# Minibinder mutations against a Muldoonvirus glutaredoxin

Target, Muldoonvirus glutaredoxin: MIKVYGLPKRVENCYACKRTRQVLDALGVEYKYHEIYEMAGVISWKPGMRAVMQEARAVHGHSSVPLVYSGDTYVGGLRKLLEHLESLGYDTDI

Starting minibinder, 70 residues: PFNYANKEITLDDLLYLYFQLQDFLADSEDEELQEKKRQLEAIMDKEEIDEEDYQEAKEIIKQMIRRINQ

Modelled complex:
């Protein structure tokens, strides 16, 4: 199960978050997209998401979005996800 | 590298620019940019980012972009 942590879908200028979803959808890869913030007048962390992002920063040096895991295994951002998928036999040139 | 010509930083832009700047500056040796990156990170790591935080974060982002573009 691929887990993707990213910006709220309403944030349309986050290309990497959008492309991640586009690629996974097109390849038929099962994934869950977790929006890390809620934007309801103010910006606030969704439950548990601040801890997830802080751990990725502390443990993996990962400070950007998207943040991608395969199960409990750290993968990285968009580029690393594409490399991971190609290693599994997917064609990510789409 | 960052387009500031449109001038208004919306809430959506704030989130986008924060993470773009985090990635762009990960390996920067510019001490002023690293200090501003730390200040911005402290704001964005707050449980809730209110109006005052948003205005402060916008100003820090503008300063970072000006320095990157000079």
């Amino acid at each position: 199960m691929i887990k993707v942590y990213g910006l709220p879908k309403r944030v349309e200028n986050c290309y990497a978050c959008k492309r991640t979803r586009q690629v996974l959808d097109a390849l038929g890869v099962e994934y869950k997209y977790h929006e890390i913030y809620e934007m309801a007048g103010v910006i606030s962390w969704k439950p548990g998401m601040r801890a997830v992002m802080q751990e990725a920063r502390a443990v993996h040096g990962h400070s950007s979005v998207p943040l991608v895991y395969s199960g409990d295994t750290y993968v990285g951002g968009l580029r690393k996800l594409l490399e991971h998928l190609e290693s599994l036999g997917y064609d990510t040139d789409i | 590298p960052f387009n500031y010509a449109n001038k208004e930083i919306t809430l959506d832009d704030l989130l986008y620019l924060y993470f773009q700047l985090q990635d762009f500056l990960a390996d920067s040796e510019d001490e002023e940019l690293q200090e501003k990156k730390r200040q911005l990170e402290a704001i964005m790591d707050k449980e809730e980012i209110d109006e005052e935080d948003y205005q402060e974060a916008k100003e820090i982002i503008k300063q970072m972009i000006r320095r990157i573009n000079q």

The site on the target combined strand residues, including Tyr37 and Ile43, with neighboring loops and a helix bearing Arg50 and Arg57. The binder met it with helix 1, helix 2 and the loop that follows.

All structures and binding effects described here were computed, not measured. Each mutant was made from the best design so far and compared with it, and mutations were carried forward only where stated.

## Helix 1 and the hydrophobic patch

Leucine 15 to isoleucine altered a binder residue that lay against target Leu7, Tyr37, Met39 and Ile43. The prediction classed this mutant as affinity-reducing. Isoleucine reached the same residues, though binder Met44 lost its backbone hydrogen bond to target Tyr37. Branching nearer the backbone may have suited this helical position less well.

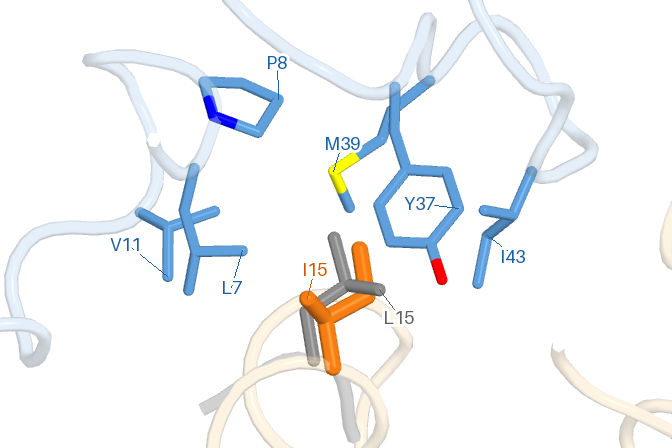
Leucine 15 to isoleucine, with the old side chain gray, the new one orange, and target residues including Leu7, Tyr37 and Ile43 blue. Throughout, dashed lines are the polar contacts of just the one model drawn; the text counts only contacts that most of the models share.

Leucine 15 to aspartate put a charge at the same patch. Its predicted affinity came out far behind that of the best design so far. No reliable binding pose emerged, probably because burying a carboxylate among nonpolar side chains is costly.

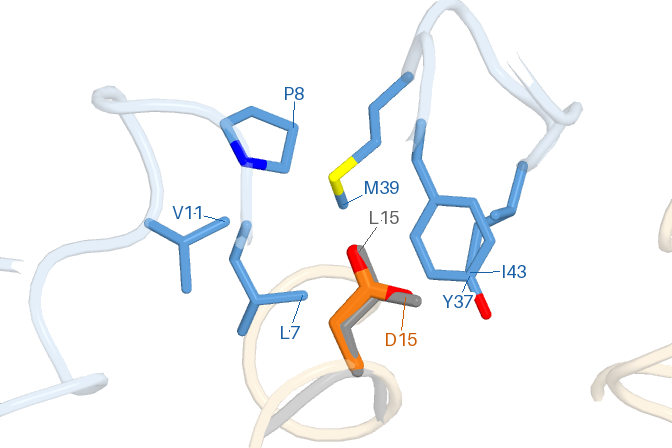
Leucine 15 to aspartate, with target Leu7, Tyr37, Met39 and Ile43.

## Polar contacts and the loop after helix 2

Aspartate 13 to serine was paired with glutamate 41 to aspartate. The original residues made a hydrogen bond to target Asn13 and a salt bridge to target Arg57, respectively. Modelled affinity appeared lower. Serine only grazed Asn13 and the shorter acid no longer held Arg57; either loss could have contributed.

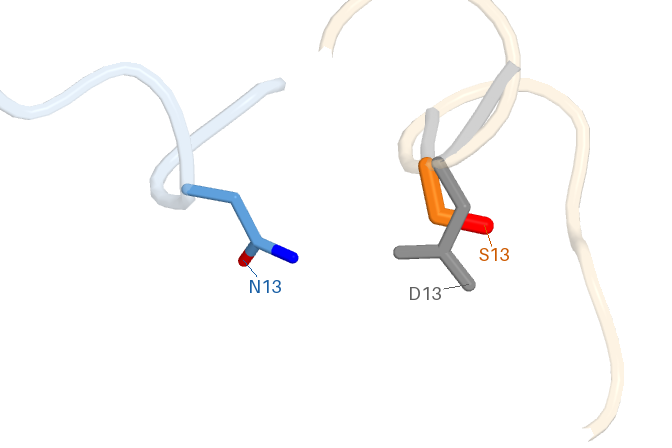
Aspartate 13 to serine, with target Asn13.

Glutamate 47 to isoleucine and glutamate 48 to arginine changed the binder's loop. Glu47 had a backbone hydrogen bond to target Trp45 and a salt bridge to target Arg50, while Glu48 rested on target Val42 and Ser44. The predicted effect on binding was neutral. Ile47 kept the backbone bond and leaned on Arg50, and Arg48 still touched Val42, suggesting that the salt bridge was dispensable.

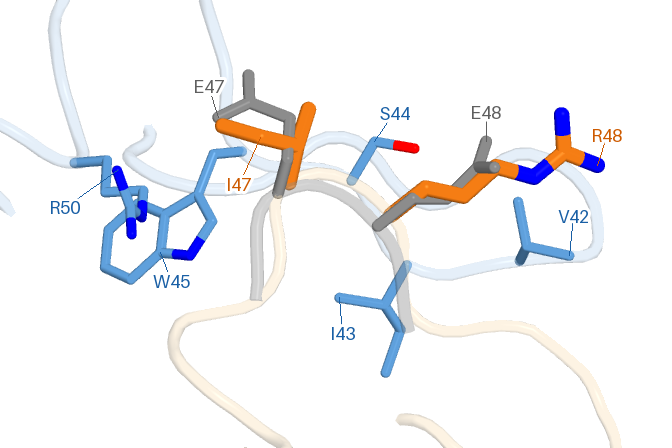
Glutamate 47 to isoleucine and glutamate 48 to arginine, with target Val42, Ser44, Trp45 and Arg50.

Lysine 46 to proline replaced a residue whose backbone bonded to target Trp45. Binding-wise, the mutant was predicted to be impaired. That bond survived, but binder Asp45 traded its salt bridge with target Arg57 for hydrogen bonds to target Trp45 and Gln54. Proline's rigid ring may have shifted the end of helix 2.

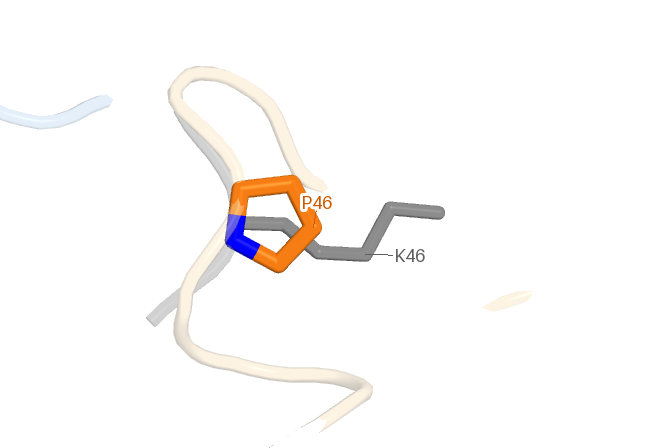
Lysine 46 to proline, with no target residue near enough to draw.

## Helix 1 aromatics and the loop's acids

Tyrosine 18 to phenylalanine came with phenylalanine 19 to histidine. Tyr18 had only brushed target Arg57, whereas Phe19 nestled among target Leu7, Ile36, Tyr37, Ser64 and Val65. Under these mutations, computed affinity moved downward. His19 hydrogen-bonded to target Tyr37 and the Ser63 backbone but left Leu7 and Ile36. Lost packing may have outweighed the new bonds, although neither mutation was tested alone.

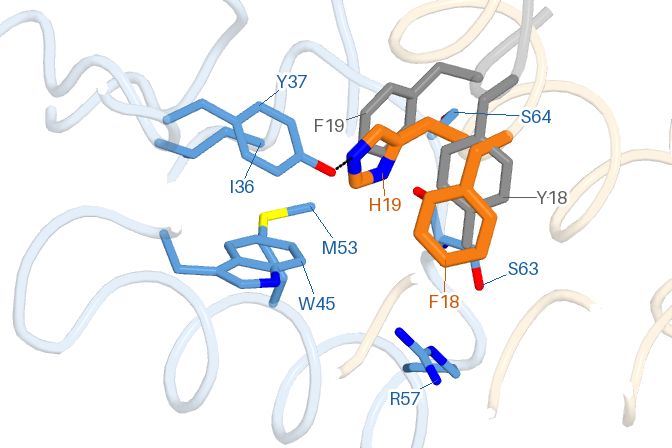
Tyrosine 18 to phenylalanine and phenylalanine 19 to histidine, with target Ile36, Tyr37, Arg57 and Ser63.

Glutamate 47 to aspartate shortened the loop residue that engaged target Trp45 and Arg50. It was classed as affinity-neutral in the prediction. Both the backbone bond and the salt bridge remained, so the extra length was apparently unnecessary.

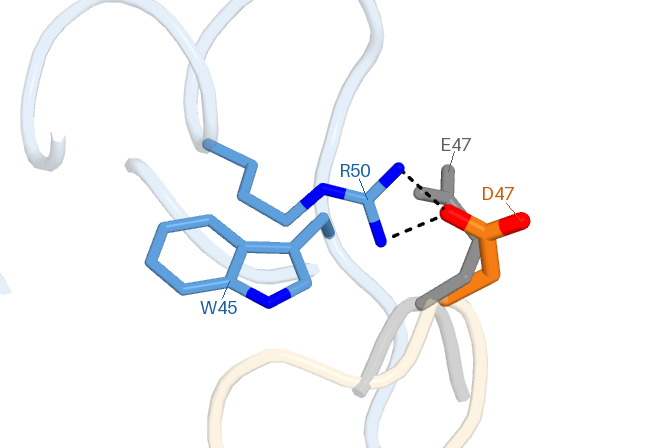
Glutamate 47 to aspartate, with target Trp45 and Arg50.

Phenylalanine 19 to leucine swapped the ring lying by target Ile36 and Tyr37 for an aliphatic side chain. Set against the best design so far, its expected affinity fell far behind. Leucine touched only target Leu7 and Val65, suggesting that this pocket needed a large ring's reach as well as hydrophobicity.

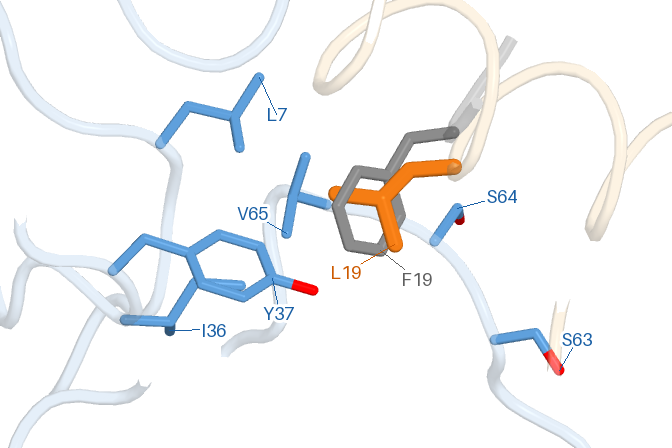
Phenylalanine 19 to leucine, with target Leu7, Ile36, Tyr37 and Val65.

## Around target Ile43

Leucine 14 to phenylalanine accompanied glutamate 48 to glutamine. Leu14 had skimmed target Ile43, and Glu48 had contacted target Val42 and Ser44. Predicted affinity seemed about the same. Phe14 settled against Ile43, while Gln48 made only faint contact and binder Glu41 lost its salt bridge to target Arg57. Gains and losses may have cancelled.

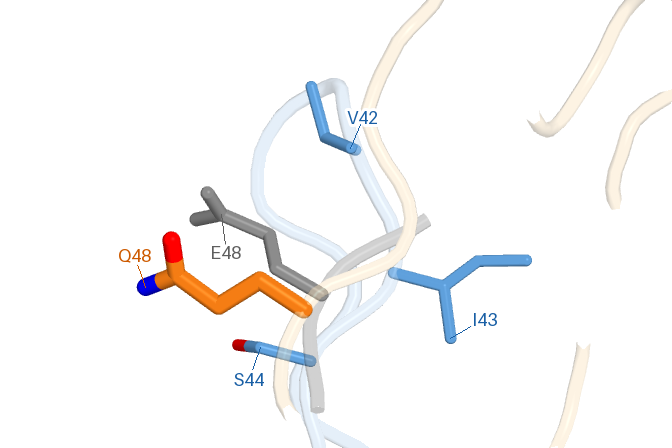
Glutamate 48 to glutamine, with target Val42, Ile43 and Ser44.

Leucine 14 to asparagine and leucine 15 to methionine changed both the residue bordering target Ile43 and its neighbor on the hydrophobic patch. The computed effect on binding was strongly negative. Met15 kept leucine's partners, Asn14 made no lasting contact, and binder Glu48 left target Val42 and Ser44. These contacts hardly explained so large a drop; asparagine's low helix propensity may have contributed.

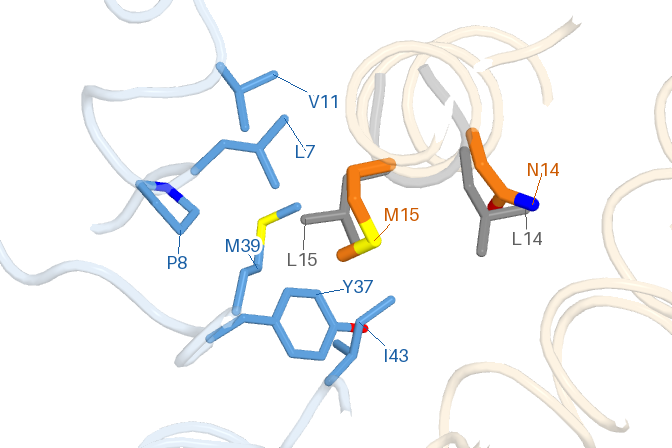
Leucine 14 to asparagine and leucine 15 to methionine, with target Leu7, Tyr37, Met39 and Ile43.

Leucine 14 to tyrosine was combined with isoleucine 49 to phenylalanine. Whereas Leu14 scarcely reached target Ile43, binder Ile49 held it through both packing and a backbone-to-backbone hydrogen bond. In predicted binding, the mutant was severely impaired. It could not be placed on the target with confidence, perhaps because two larger rings crowded this region.

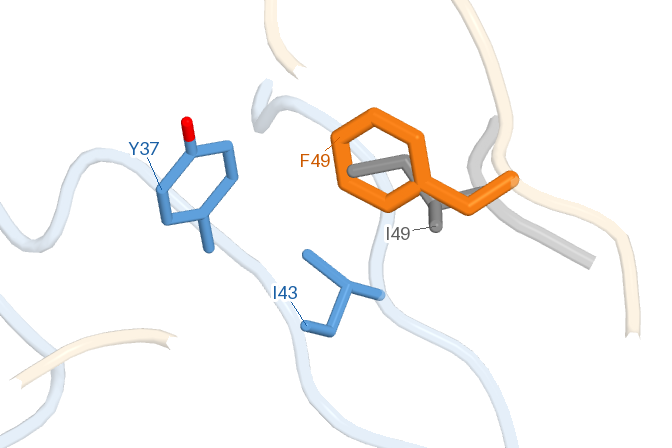
Isoleucine 49 to phenylalanine, with target Tyr37 and Ile43.

## Along the face of helix 1

Phenylalanine 19 to tyrosine added a hydroxyl to the ring among target Leu7, Ile36, Tyr37, Ser64 and Val65. Under this mutation, predicted affinity moved upward, and the mutant became the best design so far. Tyr19 retained all those partners and hydrogen-bonded to Tyr37, although binder Met44 lost its bond to that residue and binder Glu41 left target Arg57. Unlike histidine, tyrosine added a polar bond without sacrificing packing, which likely explained the gain.

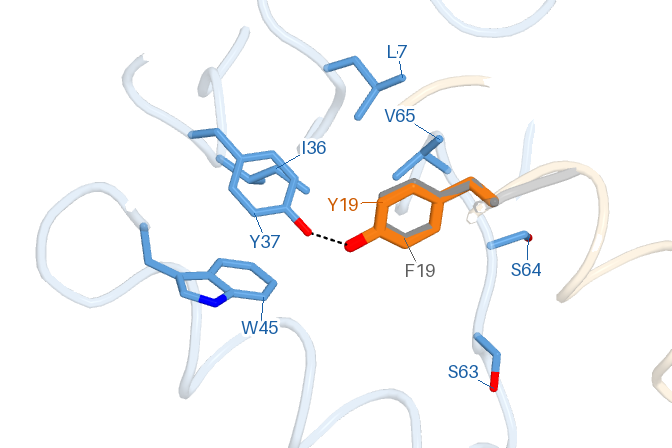
Phenylalanine 19 to tyrosine, with target Leu7, Ile36, Tyr37, Ser64 and Val65.

With Tyr19 carried forward, aspartate 12 to glutamate lengthened an acid that paired with target Arg10 and touched target Val11. Its predicted class was affinity-neutral. Glutamate preserved both contacts and added packing against target Arg10 and Met39, which apparently counted for little.

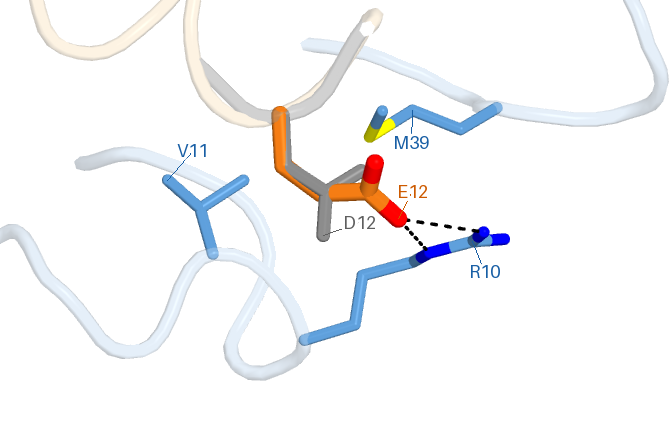
Aspartate 12 to glutamate, with target Arg10, Val11 and Met39.

Leucine 11 to glutamine and leucine 14 to alanine replaced one residue resting on target Ile43 and another just reaching it. Modelled affinity came out behind that of the best design so far. Gln11 still met Ile43 and bonded to the backbone of target Gly41, while Ala14 had no stable contact. Lost nonpolar bulk was a possible cause, but neither mutation was isolated.

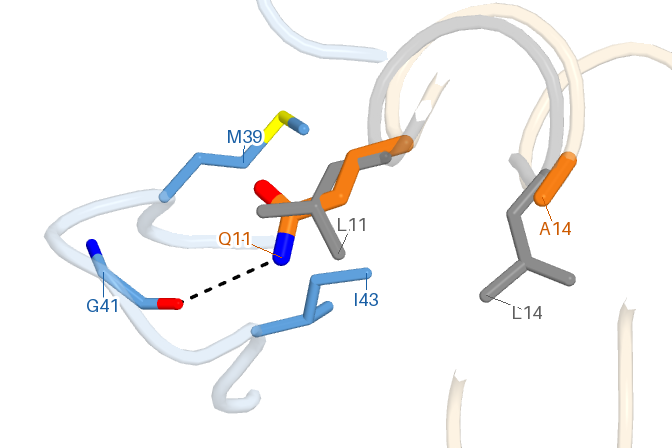
Leucine 11 to glutamine and leucine 14 to alanine, with target Met39, Gly41 and Ile43.

## The binder's loops

Glutamate 47 to aspartate and glutamate 48 to lysine revisited the pair facing target Val42, Ser44, Trp45 and Arg50. Seemingly, computed affinity was much the same. Asp47 kept its backbone bond to Trp45 without the salt bridge, and Lys48 lay against Ser44. This again suggested that charge mattered little at these positions.

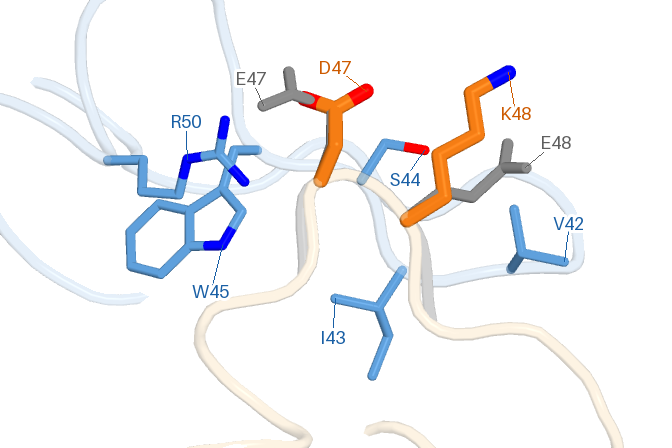
Glutamate 47 to aspartate and glutamate 48 to lysine, with target Val42, Ser44, Trp45 and Arg50.

Tyrosine 4 to asparagine altered a residue near the binder's N-terminus that lightly touched target Asn13. The expected effect on binding was neutral. Asn4 had no persistent target contact, and there had probably been little to lose.

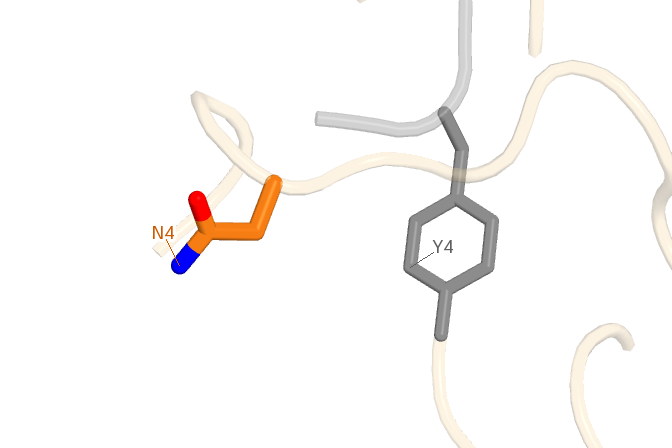
Tyrosine 4 to asparagine, with the old binder overlaid on the new pose and no target residue near enough to draw.

## The flanks of the interface

Leucine 11 to glutamate and glutamine 22 to arginine changed residues that sat against target Ile43 and Ser63, respectively. Binding-wise, the mutant was predicted to be improved, and both mutations were carried forward. Glu11 stayed on Ile43, while Arg22 added a hydrogen bond to the Ser63 backbone despite the like charge of nearby target Arg57. Binder Tyr19 gained a backbone bond to target Ser64, and binder Glu41 recovered its salt bridge to Arg57. This polar network may have helped, though the credit could not be divided between the mutations.

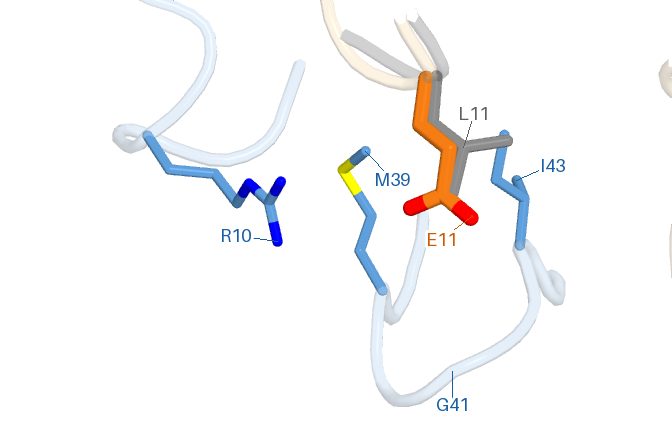
Leucine 11 to glutamate, with target Arg10, Met39, Gly41 and Ile43.

Arginine 22 to leucine then replaced the residue bonded to target Ser63 and close to target Arg57. Under this mutation, modelled affinity moved downward. Leucine still touched Ser63 but could not hydrogen-bond to it, and binder Tyr19 lost its bond to target Ser64. Those bonds were probably worth more than any relief of charge repulsion.

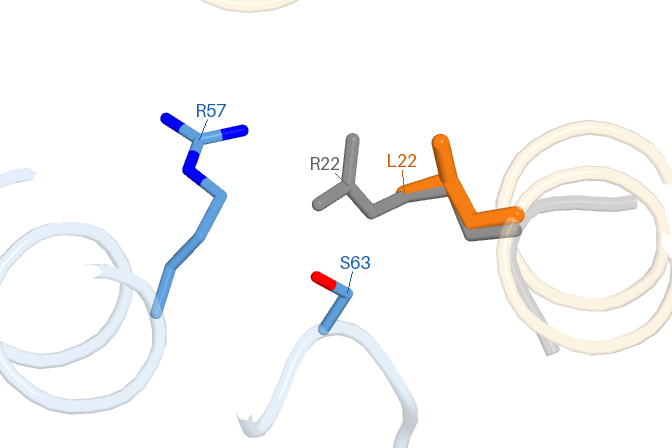
Arginine 22 to leucine, with target Arg57 and Ser63.

Methionine 44 to arginine was paired with isoleucine 49 to serine. Met44 had a backbone bond to target Trp45, and Ile49 both touched and bonded to target Ile43. The prediction classed the mutant as strongly affinity-reducing. No dependable pose was found. Losing these nonpolar side chains may have unsettled the loop that paired with the target strand.

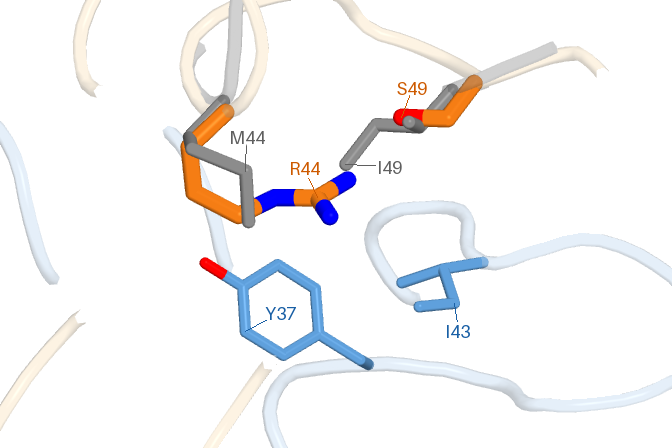
Methionine 44 to arginine and isoleucine 49 to serine, with target Tyr37 and Ile43.

## The whole interface

The best design overall carried leucine 11 to glutamate, phenylalanine 19 to tyrosine and glutamine 22 to arginine. Its predicted binding was far better than the starting design's, and its interface was modelled with confidence.

Final sequence: PFNYANKEITEDDLLYLYYQLRDFLADSEDEELQEKKRQLEAIMDKEEIDEEDYQEAKEIIKQMIRRINQ

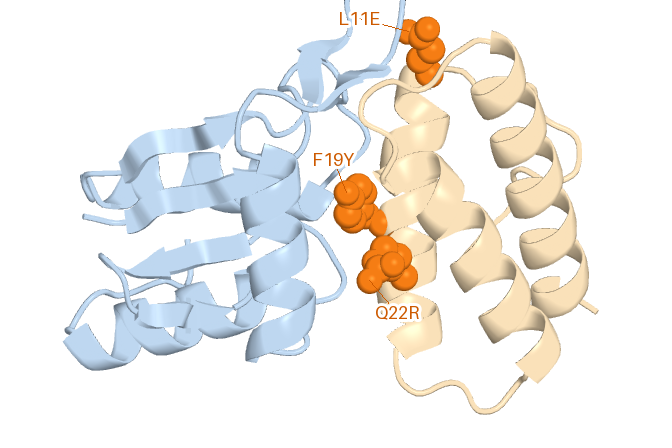
The final complex, with the target pale blue, the binder pale orange and side chains that differ from the start as orange spheres.

The predictions favored a core of binder Leu15 on the hydrophobic patch and a large aromatic at position 19, preferably tyrosine bonded to target Tyr37. Around it, they favored Arg22 reaching the backbone of target Ser63, introduced together with Glu11, and accepted either acid at position 12 opposite target Arg10. The binder's loop paired through its backbone with target Ile43 and Trp45, and positions 47 and 48 tolerated varied side chains.

They disfavored aspartate or isoleucine at binder position 15, smaller residues at 19, leucine at 22 and proline at 46. Less certainly, since the evidence came from paired mutations, they favored keeping Asp13, Glu41, Met44, Ile49 and a sizeable nonpolar residue at 14.